# Substitutions at the interface between a minibinder and a Bacteroides DUF4248 protein

The target was a DUF4248 domain-containing protein from Bacteroides.

Target sequence: MTSDVFRTSLRNIDTCRPASGIARHPAARQLENRSYGFKELAVLYFPNIAPASASIRLKAWIKDSPELLQALDETHYHLTARVLTPRQKDLIAVAFGSPF

Starting minibinder sequence: SELEEIEREMERHKREIRRLMRLASSPEELALLDEIMRLSFQVARGRYQVERALRAGPDASALRMLENFKEAAVETFAAIEEKMRELERMINQ

Folding the sequences together gives this model.
């Protein structure tokens, strides 16, 4: 109802503690600069469903994103691609945000 | 700048959306997540278009696009927040 109540409820529900110390692991988690399998990337976005279902959903998100499709097309992307180049992976992450 | 403020709000929403992505699993939860992502992508697309227009030349037309985008973004952020609350309720039931 009020934003204060909402924020308080979210904080109580999500009490995962931050990583201990200031190692550069949890706050700096990000996609690596390399090729990714399409299913590999999809599972990062949808970790709670089967990998095949994750792939189907990520493809649907891409198909529903005309500007992303246009940018990917310039990199010779095909919707049946099983592997994404580092640039293709980056374009997806810019459009949808980091999976982390 | 005003685009930077919208970017910060987008990034805050993306973090919360990412948290909910990790939790959603049922068909109903995934459908609502799809709605949330569509709205989030709409804001990202609008921001990109405004940035391009301003880069090409911050004339009156580009500044008008910025103002229209700001108004649309406020409404879209509110919708995203409402749907995220709904999704969280489903996940926790």
């Amino acid at each position: 109802m009020t934003s204060d109540v909402f924020r308080t409820s979210l904080r109580n529900i999500d009490t995962c503690r931050p990583a201990s110390g200031i190692a550069r692991h949890p706050a700096a988690r990000q996609l690596e600069n390399r090729s990714y399998g399409f299913k590999e990337l999809a599972v990062l976005y949808f970790p709670n469903i089967a990998p095949a279902s994750a792939s189907i959903r990520l493809k649907a998100w891409i198909k529903d994103s005309p500007e992303l499709l246009q940018a990917l097309d310039e990199t010779h992307y095909h919707l049946t691609a099983r592997v994404l180049t580092p640039r293709q992976k980056d374009l997806i992450a810019v459009a949808f945000g980091s999976p982390f | 700048s005003e685009l930077e403020e919208i970017e910060r709000e987008m990034e805050r929403h993306k973090r919360e959306i990412r948290r909910l992505m990790r939790l959603a699993s049922s068909p109903e939860e995934l459908a609502l997540l799809d709605e949330i992502m569509r709205l989030s992508f709409q804001v990202a697309r609008g921001r990109y278009q405004v940035e391009r227009a301003l880069r090409a030349g911050p004339d009156a037309s580009a500044l008008r696009m910025l103002e229209n985008f700001k108004e649309a973004a406020v409404e879209t952020f509110a919708a995203i927040e409402e749907k995220m609350r709904e999704l969280e309720r489903m996940i926790n039931q």

Every structure and every effect on binding described here came from computation rather than experiment.

## The binder's first and second helices

The first candidate carried E16A/R22Q, both in the binder's first helix, and came out ahead in the prediction. The starting design could not be placed reliably on the target, whereas this one took up a defined position. Binder Q22 lay against target P47, hydrogen-bonded through its own backbone to target N48, and made another hydrogen bond to the backbone of target P99. Binder A16 only grazed target L10 and D14. A neutral amide, able to donate and accept hydrogen bonds, plausibly suited these target loops, but neither substitution was tested alone. Both were carried forward in the parent sequence, the best design so far, against which the next candidate was compared.

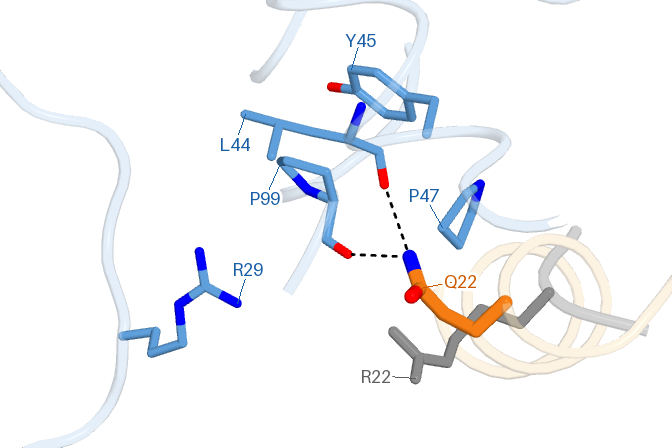
Binder substitution R22Q, with the old side chain in gray, the new one in orange, and target R29, L44, Y45, P47 and P99 in blue. Throughout, dashed lines are the polar contacts of just the one model drawn; the discussion ignores those that don't recur across predictions.

M37I, in the second helix, underperformed in silico. Binder M37 had rested against target W61, and with isoleucine there the binder no longer docked in any dependable way. Both side chains are hydrophobic, so shape was the likelier cause: methionine is long and flexible enough to settle against an indole ring, while isoleucine branches close to the backbone and has less reach. Methionine was retained.

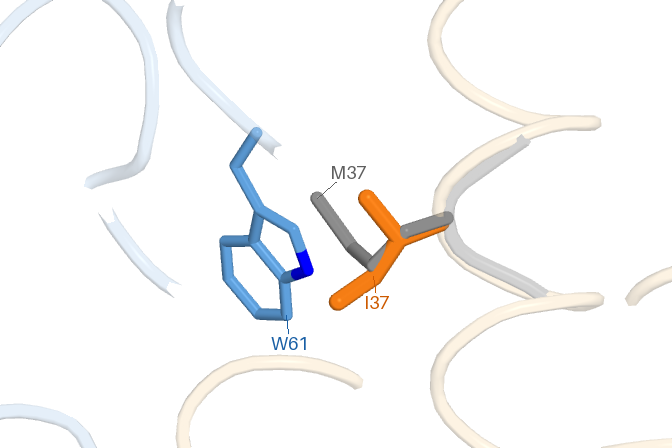
Binder substitution M37I beside target W61, with the variant laid onto the parent's pose.

The next candidate, M37I/Y48R, also came out behind in the prediction and was discarded. In the parent, these second-helix residues had met target W61 and E67, respectively, but the variant gave no trustworthy complex. Although an arginine could in principle pair with the glutamate, M37I alone had already disrupted docking, so the result said little about binder R48.

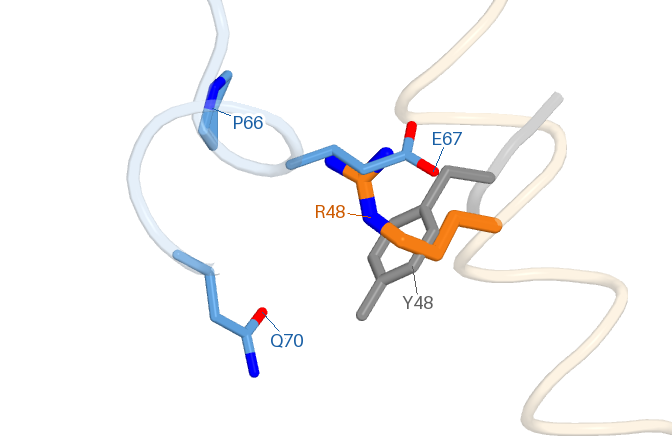
Binder substitution Y48R with target P66, E67 and Q70.

For M21L/Y48H, with one substitution in each of the first two helices, the predicted effect was neutral. Binder M21 had contacted target Y45 and W61; leucine kept W61 and exchanged Y45 for F46. Binder H48 stayed against target E67 and added a hydrogen bond to it. As the binder repositioned, the backbone of its A24 gained a hydrogen bond to target N48, while its L33 left target W61. These gains and losses may have cancelled, and the parent sequence was unchanged.

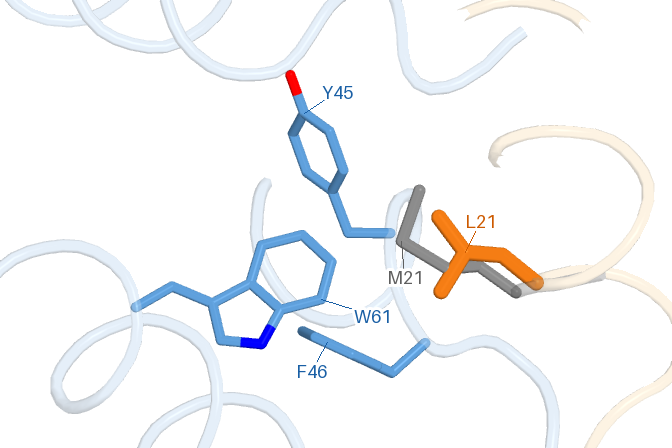
Binder substitution M21L with target Y45, F46 and W61.

R18H/M37Y was predicted to be harmful and was not kept. Binder R18, in the first helix, had lain along the target's C-terminal S98, P99 and F100, hydrogen-bonding to the backbone of S98 and F100, while binder M37 had contacted target W61. The variant had no reliable placement. Histidine may have been too short to replace arginine, and tyrosine too bulky to replace methionine, but their contributions could not be separated.

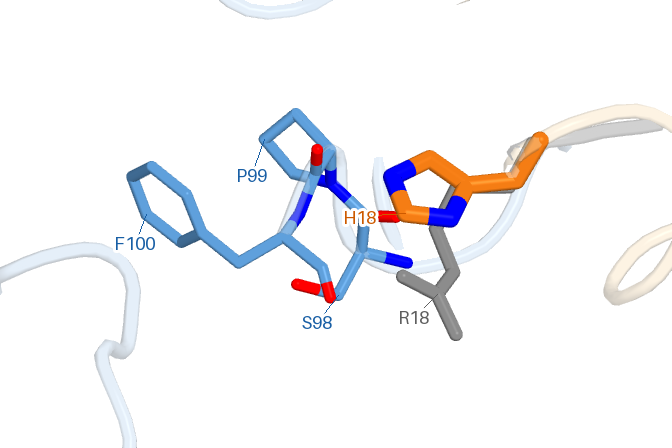
Binder substitution R18H with target S98, P99 and F100, the variant superimposed on the parent's pose.

## The binder's third helix and the N-terminal part of its first

I91Q, near the end of the third helix, was predicted to be harmless but brought no advantage. Neither side chain made a lasting contact with the target. The binder nevertheless sat differently, with its L30 reaching target F46 and its M37 reaching target F96, while its F41 lost target W61. Nothing at the substituted position explained this movement, and the candidate was set aside.

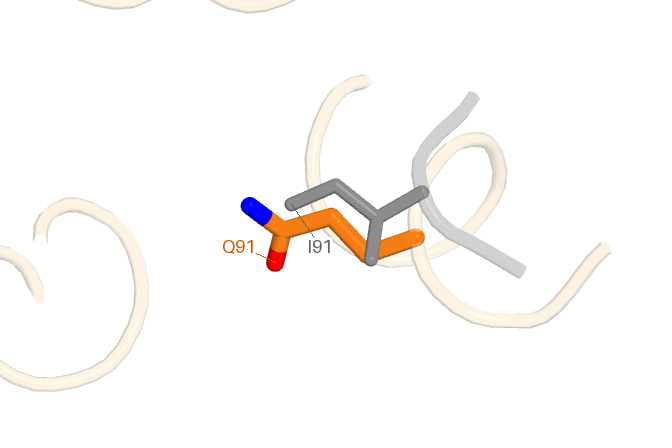
Binder substitution I91Q, with the old binder laid onto the new pose and no target residue near enough to draw.

The candidate H13Y/Y48I came out level with the parent sequence in the prediction. In the first helix, binder H13 had brushed target F6 and L10, and tyrosine made fuller contact with L10. Binder I48 lay against target E67, as tyrosine had. Elsewhere, binder L23 met target P18, and binder R18 gained target G97 but gave up both its packing and its hydrogen bond with target F100. The new contacts yielded no net benefit, and neither substitution was adopted.

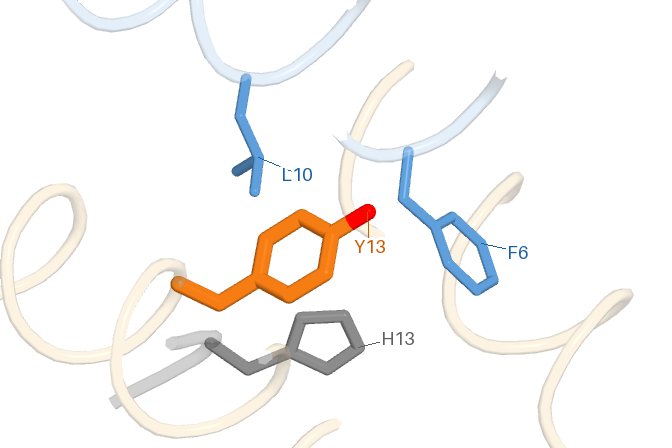
Binder substitution H13Y with target F6 and L10.

I17R, in the first helix, outperformed the parent sequence in silico by a wide margin. Binder I17 had made no persistent contact, whereas arginine hydrogen-bonded to the backbone of target F96. The backbone of binder A24 also gained a hydrogen bond to target N48. Target F96 lay at the end of a helix, where backbone carbonyls often lack partners, so a long, positively charged donor was probably well suited to the site. This substitution, tested on its own, entered the parent sequence.

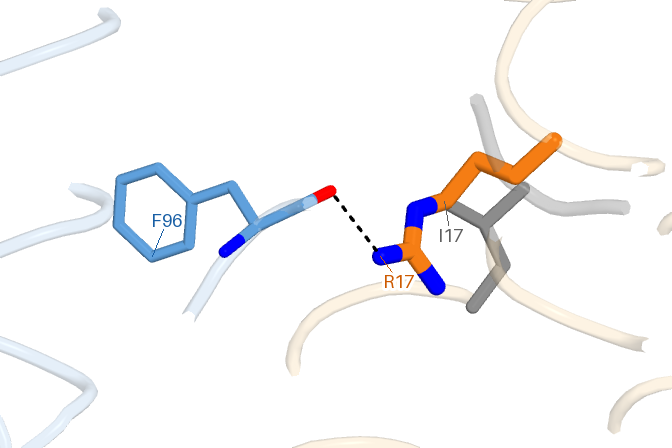
Binder substitution I17R with target F96.

E81M, in the third helix, made no appreciable difference to predicted binding. Glutamate had only skimmed target F6, while methionine settled against target I13, R17 and P18. In the altered arrangement, binder E2 hydrogen-bonded to target S3 and contacted target F6, and binder E5 met target R7, although the backbone of binder L30 lost its hydrogen bond to target R57. Wider contact with the target's N-terminal region thus appeared to be worth little, and glutamate stayed.

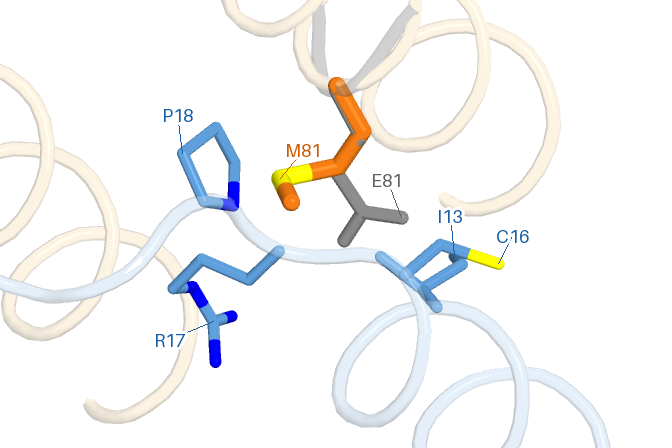
Binder substitution E81M with target I13, C16, R17 and P18, the old binder laid onto the new pose.

The predicted effect of E5V, near the start of the first helix, was likewise neutral. Binder E5 had made only glancing contact with target M1, and valine had no consistent partner. So marginal an interaction was presumably dispensable, and the parent sequence stood.

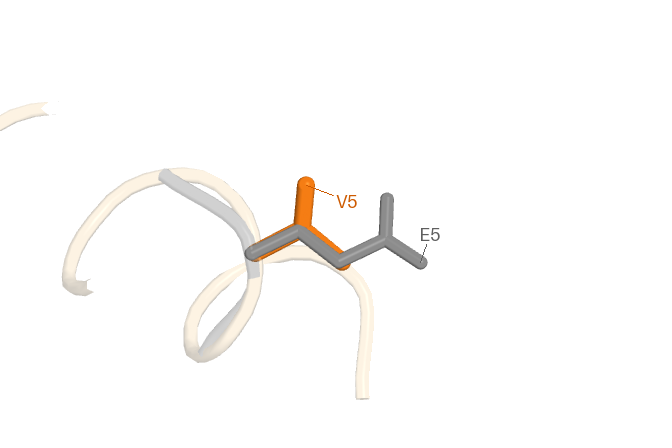
Binder substitution E5V, with the old binder superimposed on the new pose and no target residue within drawing distance.

## The surface around target W61 and F96

M37W came out far behind in the prediction and was rejected. In the current parent, binder M37 contacted both target W61 and F96. Tryptophan touched the same residues, but the binder was displaced, so the identity of its partners did not explain the loss. A large, rigid ring may have fitted between them only at a cost to the surrounding interface. Together with the isoleucine and tyrosine candidates, this suggested a site that favored a slender, flexible side chain.

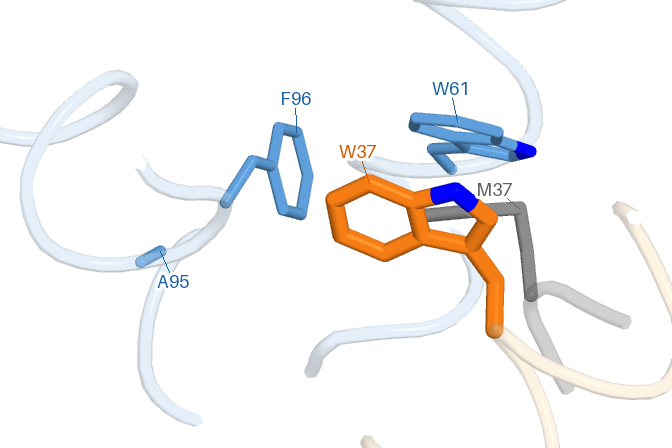
Binder substitution M37W with target W61, A95 and F96.

For R19P/F41M, the predicted effect was positive. In the first helix, binder R19 had scarcely reached target I13, and proline made no regular contact. In the second, binder F41 had lain against target W61, D64, S65 and F96, of which methionine kept only F96. The binder moved, its R18 gaining a hydrogen bond to the backbone of target S98 and its L30 losing the backbone hydrogen bond to target R57.

The smaller side chain may have eased the fit, or proline, which usually disturbs a helix, may have adjusted the backbone beside binder R18. Neither substitution could be credited individually, and both passed into the parent sequence.

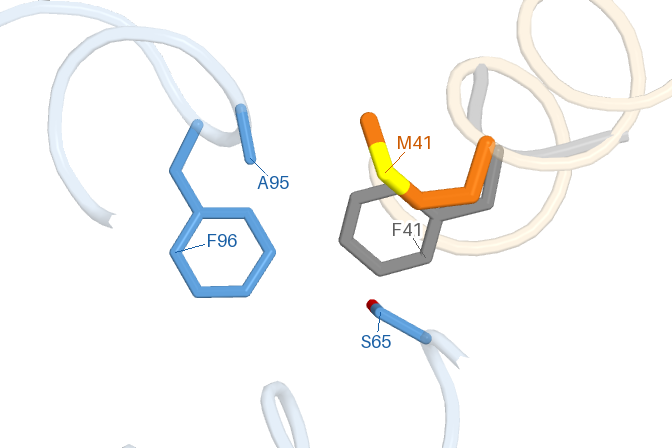
Binder substitution F41M with target S65, A95 and F96, the old binder laid onto the new pose.

R17I/M41F, which restored two starting residues, underperformed severely in silico. Binder I17 could not make the arginine's hydrogen bond to the backbone of target F96. Binder F41 recovered its contacts with target W61, D64 and S65 while keeping F96, but in the rearranged complex binder R18 no longer lay against target P99. The loss agreed with the earlier benefit of I17R, although phenylalanine may have contributed too. The parent sequence kept R17 and M41.

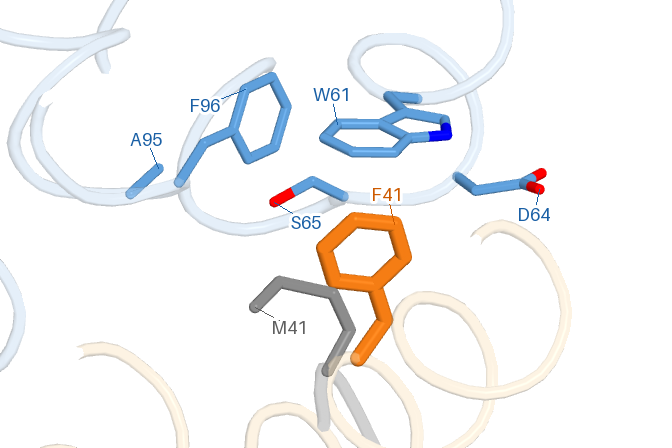
Binder substitution M41F with target W61, D64, S65, A95 and F96.

## Polar positions along the first and second helices

E7Q, early in the first helix, performed about as well as the parent sequence in silico. Neither glutamate nor glutamine engaged the target consistently, which fitted the lack of effect. The binder's placement changed and its R45 lost contact with target E67, without evident cost. The substitution was not retained.

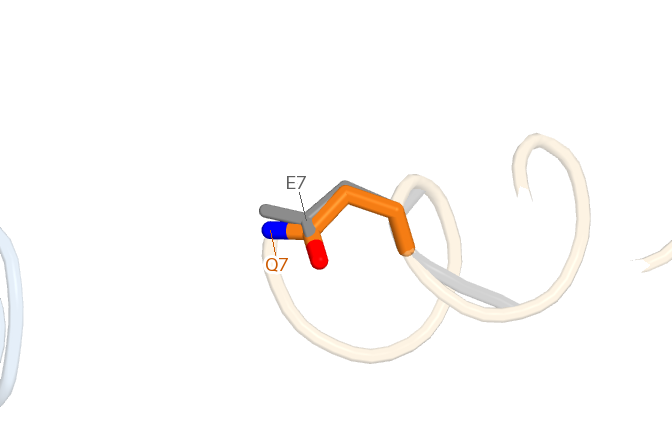
Binder substitution E7Q, with the old binder laid onto the new pose and no target residue close enough to show.

Y48A, in the second helix, was predicted to be helpful and joined the parent sequence. Alanine still touched target E67, as tyrosine had, but the binder resettled so that its R52 formed a salt bridge with that glutamate, while its R45 lost contact with it. Removing the ring probably made room for the charges to pair. This reading also fitted histidine and isoleucine, both larger than alanine and both without net benefit, though each had been tested alongside another substitution in an earlier parent.

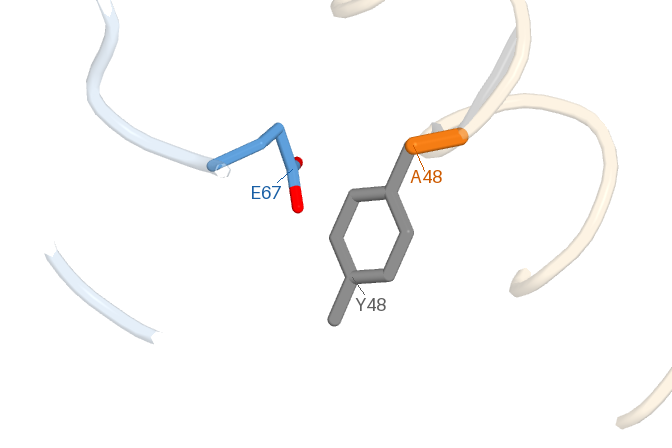
Binder substitution Y48A with target E67, the old binder superimposed on the new pose.

The predicted effect of K14E/D34N was strongly negative. In the first helix, binder K14 had hydrogen-bonded to the backbone of target V94 and lain against target F96 and G97. In the second, binder D34 had formed a salt bridge with target R57 and a hydrogen bond with target W61. The variant could not be docked with confidence. Glutamate cannot stand in for lysine as a donor to a backbone carbonyl, and asparagine lacks the charge needed for a salt bridge, so either change or both could have been responsible. The candidate was discarded.

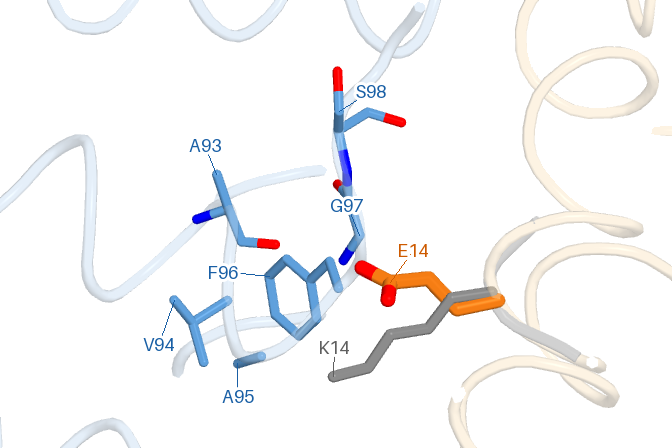
Binder substitution K14E with target residues A93 to S98, including V94, F96 and G97, the variant laid onto the parent's pose.

## The interface as a whole

The best design overall was the candidate that introduced Y48A. It differed from the start by E16A/I17R/R19P/R22Q/F41M/Y48A, came out far ahead of it in the prediction, and had a confidently modelled interface.

Final minibinder sequence: SELEEIEREMERHKRARRPLMQLASSPEELALLDEIMRLSMQVARGRAQVERALRAGPDASALRMLENFKEAAVETFAAIEEKMRELERMINQ

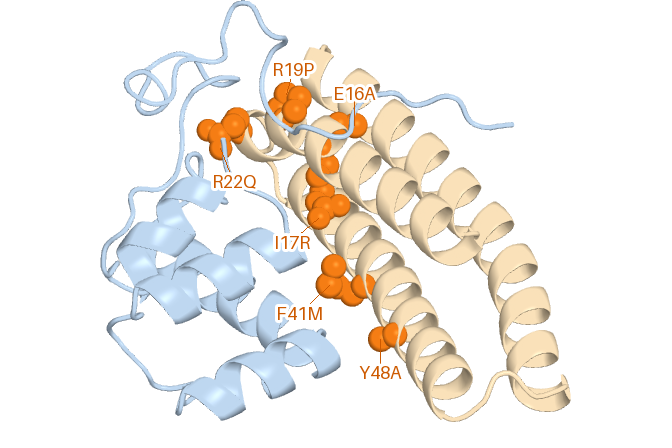
The whole final complex, with the target in pale blue, the binder in pale orange, and side chains that differ from the start as orange spheres.

The predictions favored long hydrogen-bond donors on the binder's first helix, directed at the backbone of the target's C-terminal stretch. Binder K14 reached target V94, binder R17 reached target F96, and binder R18 reached target S98 and F100; of these, only R17 had its benefit isolated. Binder Q22 bridged the backbones of target L44 and P99, while the binder's backbone from Q22 to A24 hydrogen-bonded to target N48.

Against the target's aromatic Y45, F46, W61 and F96, the favored design presented aliphatic, mostly flexible side chains: binder M21, L33, M37 and M41, with L30 nearby on target I49 and R57. Complementary charges flanked this patch, binder D34 pairing with target R57 and binder R52 with target E67, the latter apparently helped by a small residue at binder position 48.

The predictions disfavored isoleucine or an aromatic ring at binder position 37. On the evidence of paired substitutions, they also argued against giving up the basic residues at binder positions 14, 17 and 18 or the aspartate at 34. Added contact with the target's N-terminal region brought no predicted gain. What they favored was a binder that satisfied the target's exposed backbone, matched its charges, and covered its aromatic surface without excess bulk.